The surface that the binder covers on its target, a cAMP-binding protein from Cupriavidus, is largely a helical face of leucines, alanines and tyrosines, bordered by strands and a loop that carry some charged side chains. The binder is a helical miniprotein of 70 residues. All structures and outcomes here are computed predictions, and none has been checked by experiment.

Target sequence: MTASDTRPSRDIRRILAADAWFGSLPEVLQRKIIEYGTVRSFSKRALISAQESSPEAMCAVVEGRVRVTRMLADGEESLYHVGSPGFWFGPLAVMANEKTTVSVIADTDGRMLVLPRAQFERIVDEDPAAYRYFALLIAQRYAGVLRYISDTKLMTPEARVRARLGELLRLQRPLVAQPGPVTVKISQVDLAAMVGVSRQTLNELLKLMEKRGLIEIAFRSLRVMDPERIRDDSGD

Starting binder sequence: DLIFFAIEILPRLLRIVAEHFPEGGEEILRIARRGIERLRELAPDKDSEEGRRISRALDESEERIRRIEQ

Predicted structure:
Amino acid sequence: MTASDTRPSRDIRRILAADAWFGSLPEVLQRKIIEYGTVRSFSKRALISAQESSPEAMCAVVEGRVRVTRMLADGEESLYHVGSPGFWFGPLAVMANEKTTVSVIADTDGRMLVLPRAQFERIVDEDPAAYRYFALLIAQRYAGVLRYISDTKLMTPEARVRARLGELLRLQRPLVAQPGPVTVKISQVDLAAMVGVSRQTLNELLKLMEKRGLIEIAFRSLRVMDPERIRDDSGD
Amino acid sequence: DLIFFAIEILPRLLRIVAEHFPEGGEEILRIARRGIERLRELAPDKDSEEGRRISRALDESEERIRRIEQ
């Protein structure tokens, strides 16, 4: 893993500020976070943070994607989330001074802003209000997970797949400005885990959706034929 | 699954509030309380082992919120 640019740039602040939480921070705090942080590159499949470790930094994805996973007792790995640019990880473990409950693994090549614990502490020493903003990030993440579970409780398995694809497309801003089909790079294994169905059930659902013209199935990807309609629950 | 993951976050969030926001943590506590309400709605029947485990965790978190608000 190598960093190609050691200076935080205006592009990095703009990328992170597209995320609602970071964008809502005072500009002075946004600049401090970037100034005290370091941009690091990561390679596909790299283990960025191991479950049950004591992370020494919190990070934000600038480019690429990461996978948030948890190893289950039977040795199976459960995929909780795929984080895109603007996604922060590690604040809870750093702030609570506890070992992580999840692993973070690079899904693609990419870059991340690394804010070491010591630099986070310096920011808070200089501006105690900063601690509150990071606590709110954790609280908002918690509320978001619960909203997702609540919103999908009454959905059919197909509706859950369509909602998840819509979410993944939204995270690819501004690709949706393009008319026509958009490719979501995700494996069927990962999508099944994120939706909470078996691989067999997901494959059956995807084949039905492909037969209806909603998607095209490809190697470790899905082409969404009408991104504006993928969330529609029109009785298809 | 995600319900258990959300339940694991809750005590850590409340510990942060207790240790760092003895006052002024009301927005965070409001979010936590709403989350507890939603978790109770989503939880399995209390007669199940999962439901009992979730119910105990939520009761403990409500107790923590009350103590913080003291």

At the start, the binder's first helix runs from target Y80 and I149, past Y142, to Y131, forming salt bridges with target R70 and E98. Its second helix lies along target A135 to K153. Each round mutates the best binder so far, called the parent.

Is it fair to say that the R38->L variant is predicted to outperform the parent in binding the target? Yes, it is. In the second helix, binder R38 has no steady contact with the target, whereas leucine rests against target L146 and S150. A compact nonpolar side chain probably suits this leucine-bearing patch better than a long, charged one. The variant becomes the parent.

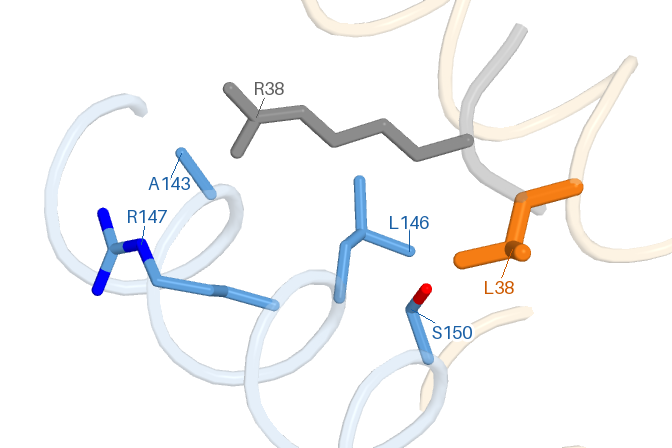
R38->L beside target A143, L146, R147 and S150, with the old side chain gray, the new one orange and target residues blue. Only one of the repeated predictions is pictured each time, with dashes for its possible hydrogen bonds; the text counts only contacts that most of the models share.

Are L10->F and R15->W together expected to increase affinity for the target? No, a large decrease is expected. In the parent's first helix, L10 lies against target Y142 and R15 forms a salt bridge with target E98. The variant cannot be placed on the target with confidence. Crowding by the larger rings and loss of the charge pair are both plausible causes, but their effects cannot be separated. The parent stays.

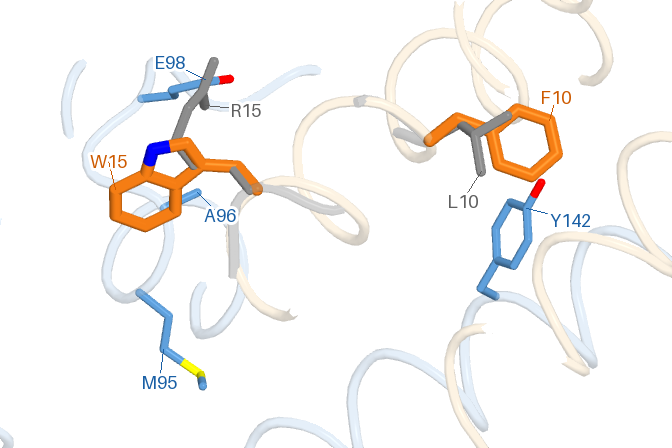
L10->F and R15->W, with target M95, A96, E98 and Y142.

Where does I28->L stand relative to the parent in predicted binding? Behind it. Binder I28, in the second helix, touches target A135 and A139; leucine keeps A135 but trades A139 for L136. Binder A6 also loses its hold on target Y142, and binder I31 leaves target A143. Moving the side chain's branch point may shift how both helices sit, and isoleucine is retained.

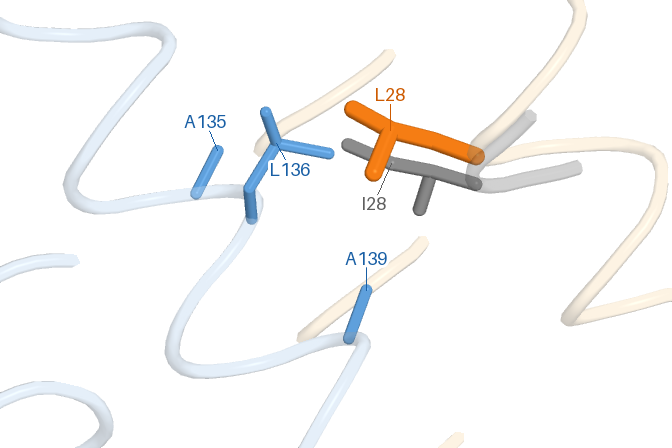
I28->L, with target A135, L136 and A139.

Does E19->R outperform the parent in modelled binding? No, the two are on par. Binder E19, at the end of the first helix, has no stable partner, and arginine only grazes target Y131. The backbone hydrogen bond from binder G24 to target R132 disappears without evident cost. Charge seems to matter little at this edge, and the mutation is not kept.

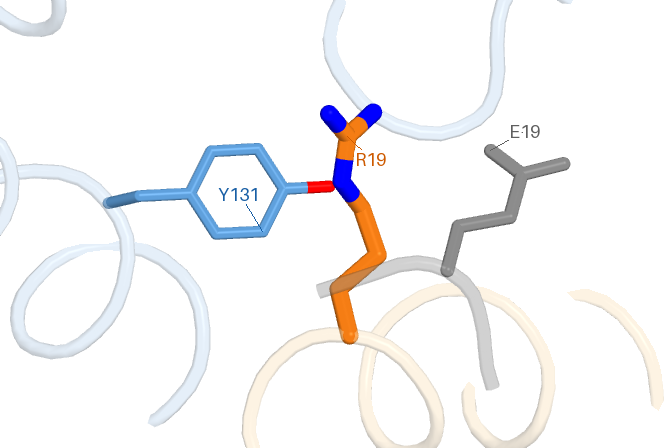
E19->R, with target Y131.

Is G24->F expected to raise affinity? No, a decrease is expected. Binder G24 sits in the loop after the first helix, its backbone hydrogen-bonded to target R132. Phenylalanine merely brushes that arginine, and binder R12 loses its hydrogen bond to the backbone of target K99. Since the previous round loses the G24 bond harmlessly, the trouble may instead be a bulky residue in a turn that suits flexible glycine. The parent is unchanged.

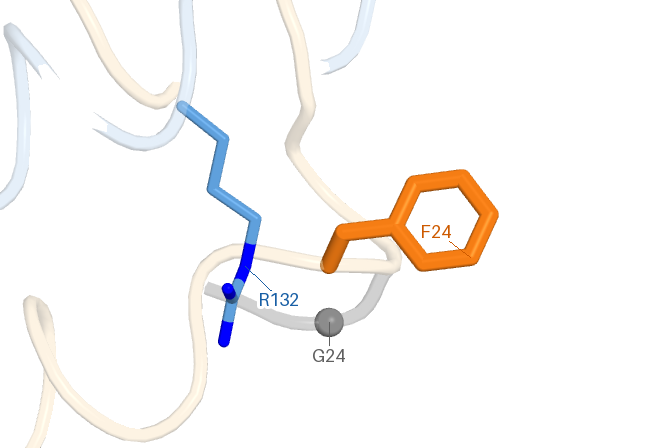
G24->F, with target R132.

Where do the predictions place I9->Y with R15->N against the parent? Behind it. In the first helix, tyrosine meets target L92 and Y142 as binder I9 does, but asparagine gives up the salt bridge to target E98. Binder R12 again loses its bond to target K99. Either the missing charge or the added bulk could be responsible, and neither mutation is kept.

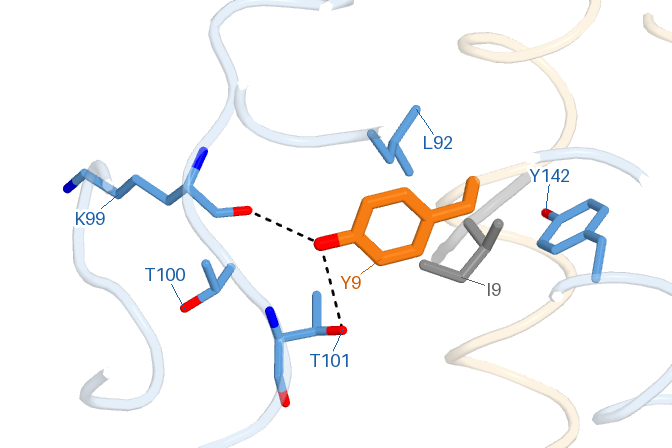
I9->Y, with target L92, K99, T100, T101 and Y142.

Is the variant with L2->V and L39->Y predicted to outperform the parent? No, it falls far short. Binder L2, at the start of the first helix, nestles among target Y80, Y148 and I149, while binder L39 in the second helix scarcely reaches target Y142. No reliable bound arrangement emerges for the variant. Valine may be too short, or tyrosine too large, but there are no new contacts to judge by. Both are discarded.

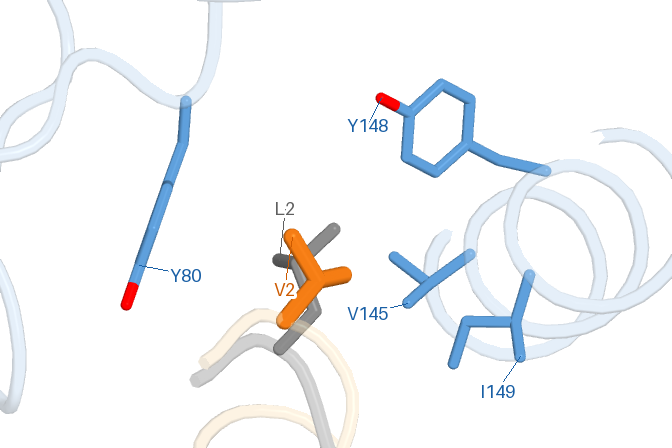
L2->V, with target Y80, V145, Y148 and I149.

Should L38->R with R64->V be expected to increase affinity? No, a decrease is expected. Restoring arginine at binder position 38 replaces packing against target L146 and S150 with a glancing touch on S150. Binder position 64, in the third helix, makes no lasting target contact in either form. The result agrees with the first round, although valine may contribute, and the parent keeps L38 and R64.

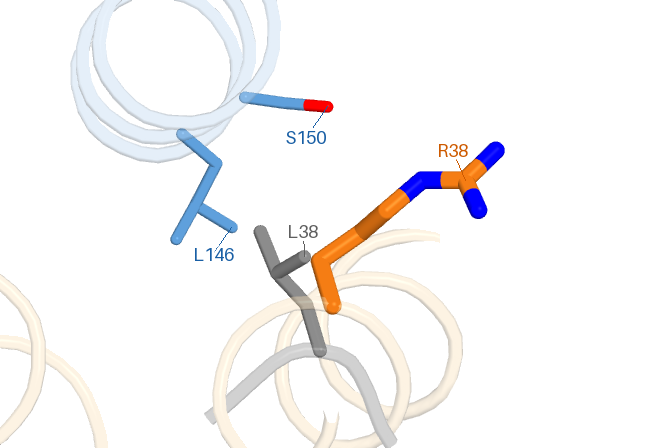
L38->R, with target L146 and S150.

How does L2->M with E23->G compare with the parent in predicted binding? It comes out ahead. Methionine meets the same target residues as leucine: Y80, Y148 and I149. In the binder's loop, glycine removes the faint contact of E23 with target R132. Elsewhere, binder F5 gains target V145, binder L13 gains target I138, and binder R15 hydrogen-bonds to the backbone of target A96, while binder G24 loses its bond. A more pliable side chain or loop may let the first helix settle, though neither mutation can be credited alone. Both enter the parent.

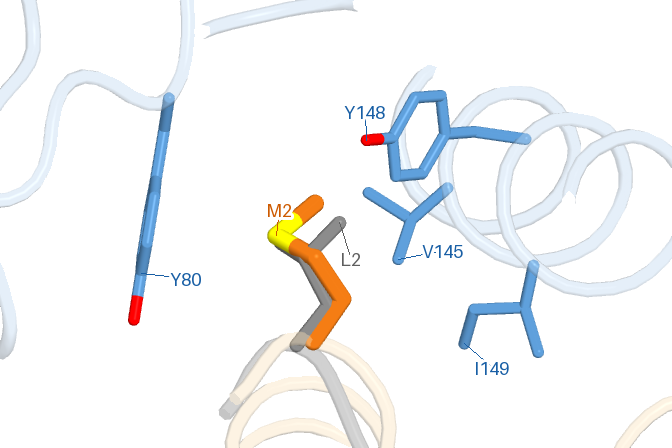
L2->M, with target Y80, V145, Y148 and I149.

Is E19->R predicted to outperform this new parent? No, performance is on par. Neither side chain at binder position 19 engages the target steadily. Binder R15 loses its hydrogen bond to target A96 and its packing against target E98, apparently at little cost. E19 stays.

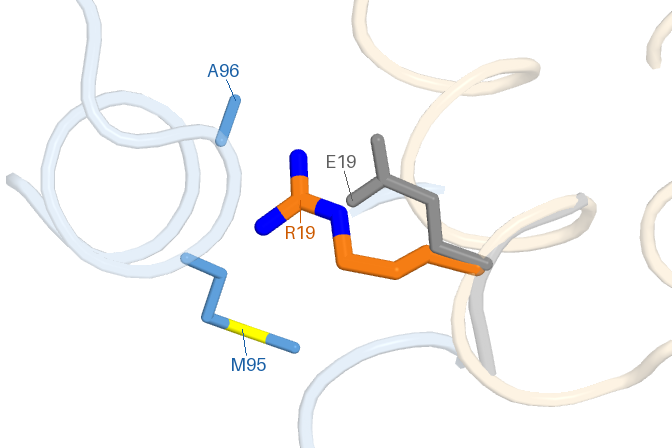
E19->R, with target M95 and A96.

Is M2->W expected to strengthen binding? No, weaker binding is expected. Tryptophan keeps the contacts of binder M2 with target Y80, Y148 and I149 and adds V145, so the contacts alone do not explain the decline. Its large, rigid ring may fit less comfortably despite touching more. Methionine is retained.

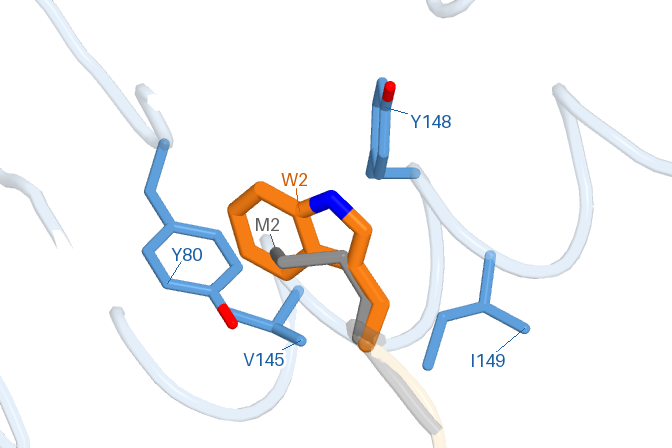
M2->W, with target Y80, V145, Y148 and I149.

Where does M2->H stand in computed binding? Behind the parent. Histidine also reaches target Y80, Y148 and I149, while binder I16 loses contact with target A96. A polar ring is probably a poorer match for this hydrophobic site. Together with tryptophan, it suggests a preference for a flexible, nonpolar chain, and M2 stays.

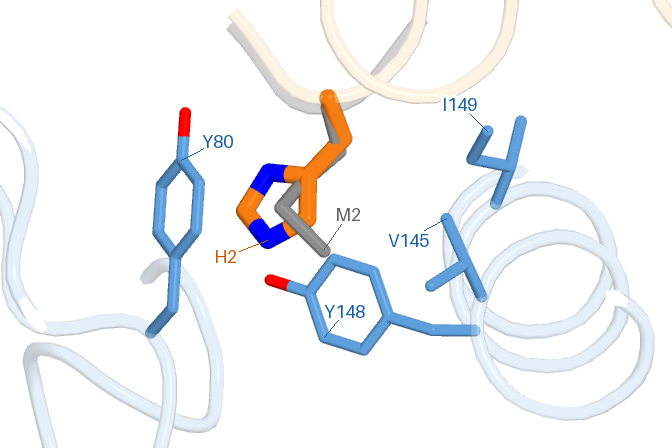
M2->H, with target Y80, V145, Y148 and I149.

Can F21->P be said to outperform the parent in predicted binding? Yes, it can. Binder F21, in the loop, lies against target Y131, R132 and A135, and proline gives all of that up. Binder L13 also leaves target I138, but binder R12 gains packing with target A96 and T101, and binder I31 with target Y142. Proline restricts the backbone and may shape the loop so that the helices sit better. This variant becomes the parent.

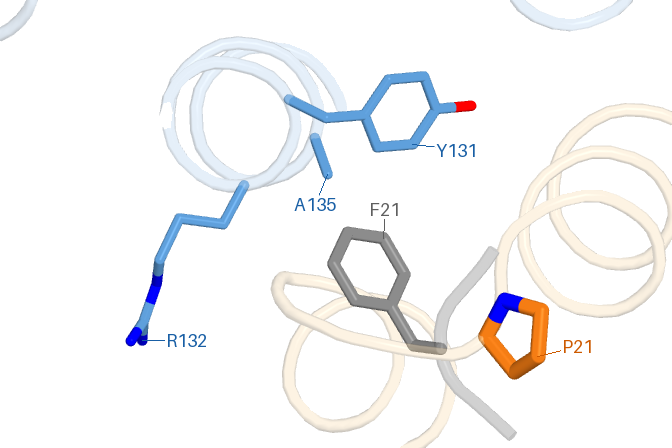
F21->P, with target Y131, R132 and A135.

Are F5->G and L42->S expected to increase affinity? No, a large drop is expected. Binder F5, in the first helix, fits among target R70, Y80, V102 and V145, whereas glycine hardly reaches Y80. In the second helix, binder L42 rests on target K153, whereas serine only skims I149 and K153. Both mutations remove nonpolar surface, and glycine can also loosen a helix, so either could contribute. Neither is kept.

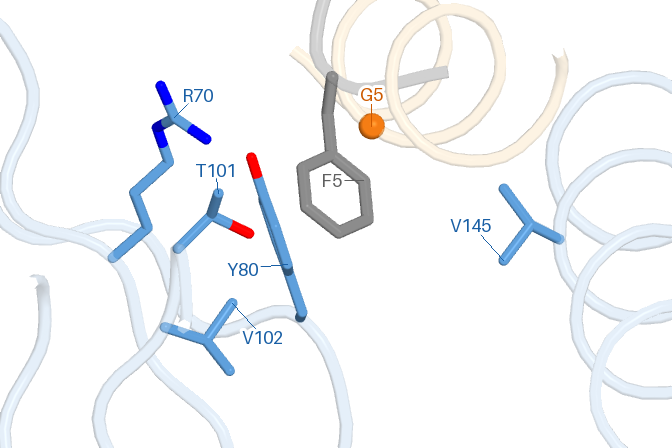
F5->G, with target R70, Y80, T101, V102 and V145.

Where does E19->R stand in predicted binding now that the parent carries P21? Level with it. Binder E19 lightly touches target M95, and arginine forms a hydrogen bond to that residue's backbone. Binder I16 gains a backbone hydrogen bond to target Y131, but binder E8 comes near the like-charged target E52. These effects may cancel or simply be small, and the parent stays.

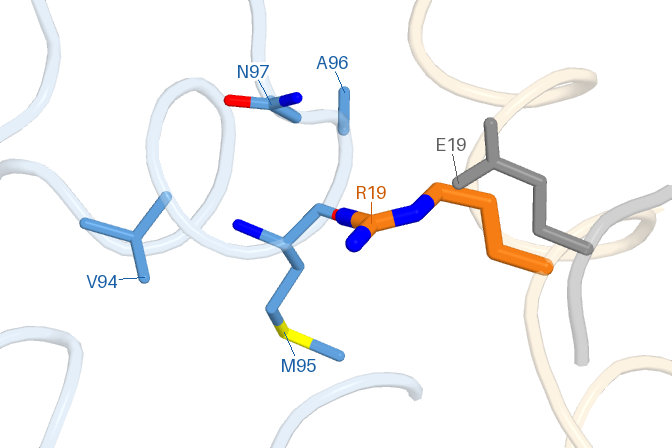
E19->R, with target V94, M95, A96 and N97.

Is F5->Y predicted to outperform the parent? No, they perform about equally. Tyrosine at binder position 5 keeps the packing against target R70, Y80, V102 and V145. The shared aromatic ring appears to do the work, with no evident benefit from the hydroxyl. F5 is retained.

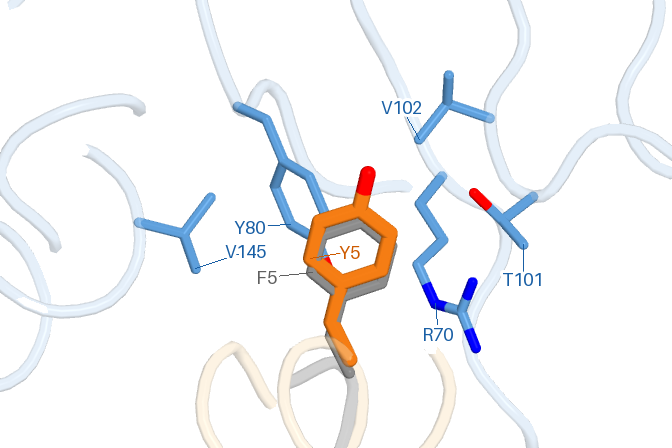
F5->Y, with target R70, Y80, T101, V102 and V145.

The best design overall carries L2->M, F21->P, E23->G and R38->L. It is predicted to bind far better than the starting binder, and its interface is modelled with confidence.

Final binder sequence: DMIFFAIEILPRLLRIVAEHPPGGGEEILRIARRGIELLRELAPDKDSEEGRRISRALDESEERIRRIEQ

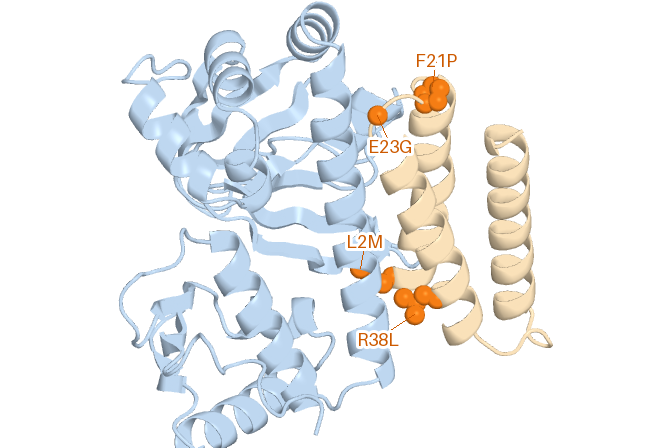
The whole final complex, with the target pale blue, the binder pale orange and the side chains that differ from the start as orange spheres.

Against this target, the predictions favor well-fitted nonpolar side chains along two helices. At binder position 2 they favor methionine over tryptophan or histidine, facing target Y80, Y148 and I149. Position 5 suits phenylalanine or tyrosine beside target Y80 and V102. Binder A6, I9, L10, L13 and I31 form an aliphatic cluster around target Y142. In the second helix, isoleucine is preferred to leucine at position 28, against target A135, and leucine to arginine at position 38, against target L146 and S150.

Along the polar border, the favored design pairs binder E8 with target R70, binder R15 with target E98, and binder R12 with the backbone of target K99, though none of these is tested alone. In the binder's loop, shape seems to count for more than contact: proline is favored at 21 and glycine at 24, while glycine at 23 is tested only alongside M2. Reversing the charge at position 19 brings no predicted gain.

The predictions argue against bulky rings at binder positions 2 and 24. From paired mutations, they also suggest avoiding larger aromatics around target Y142, removal of the charge at binder position 15, and stripping away the nonpolar side chains at binder positions 5 and 42.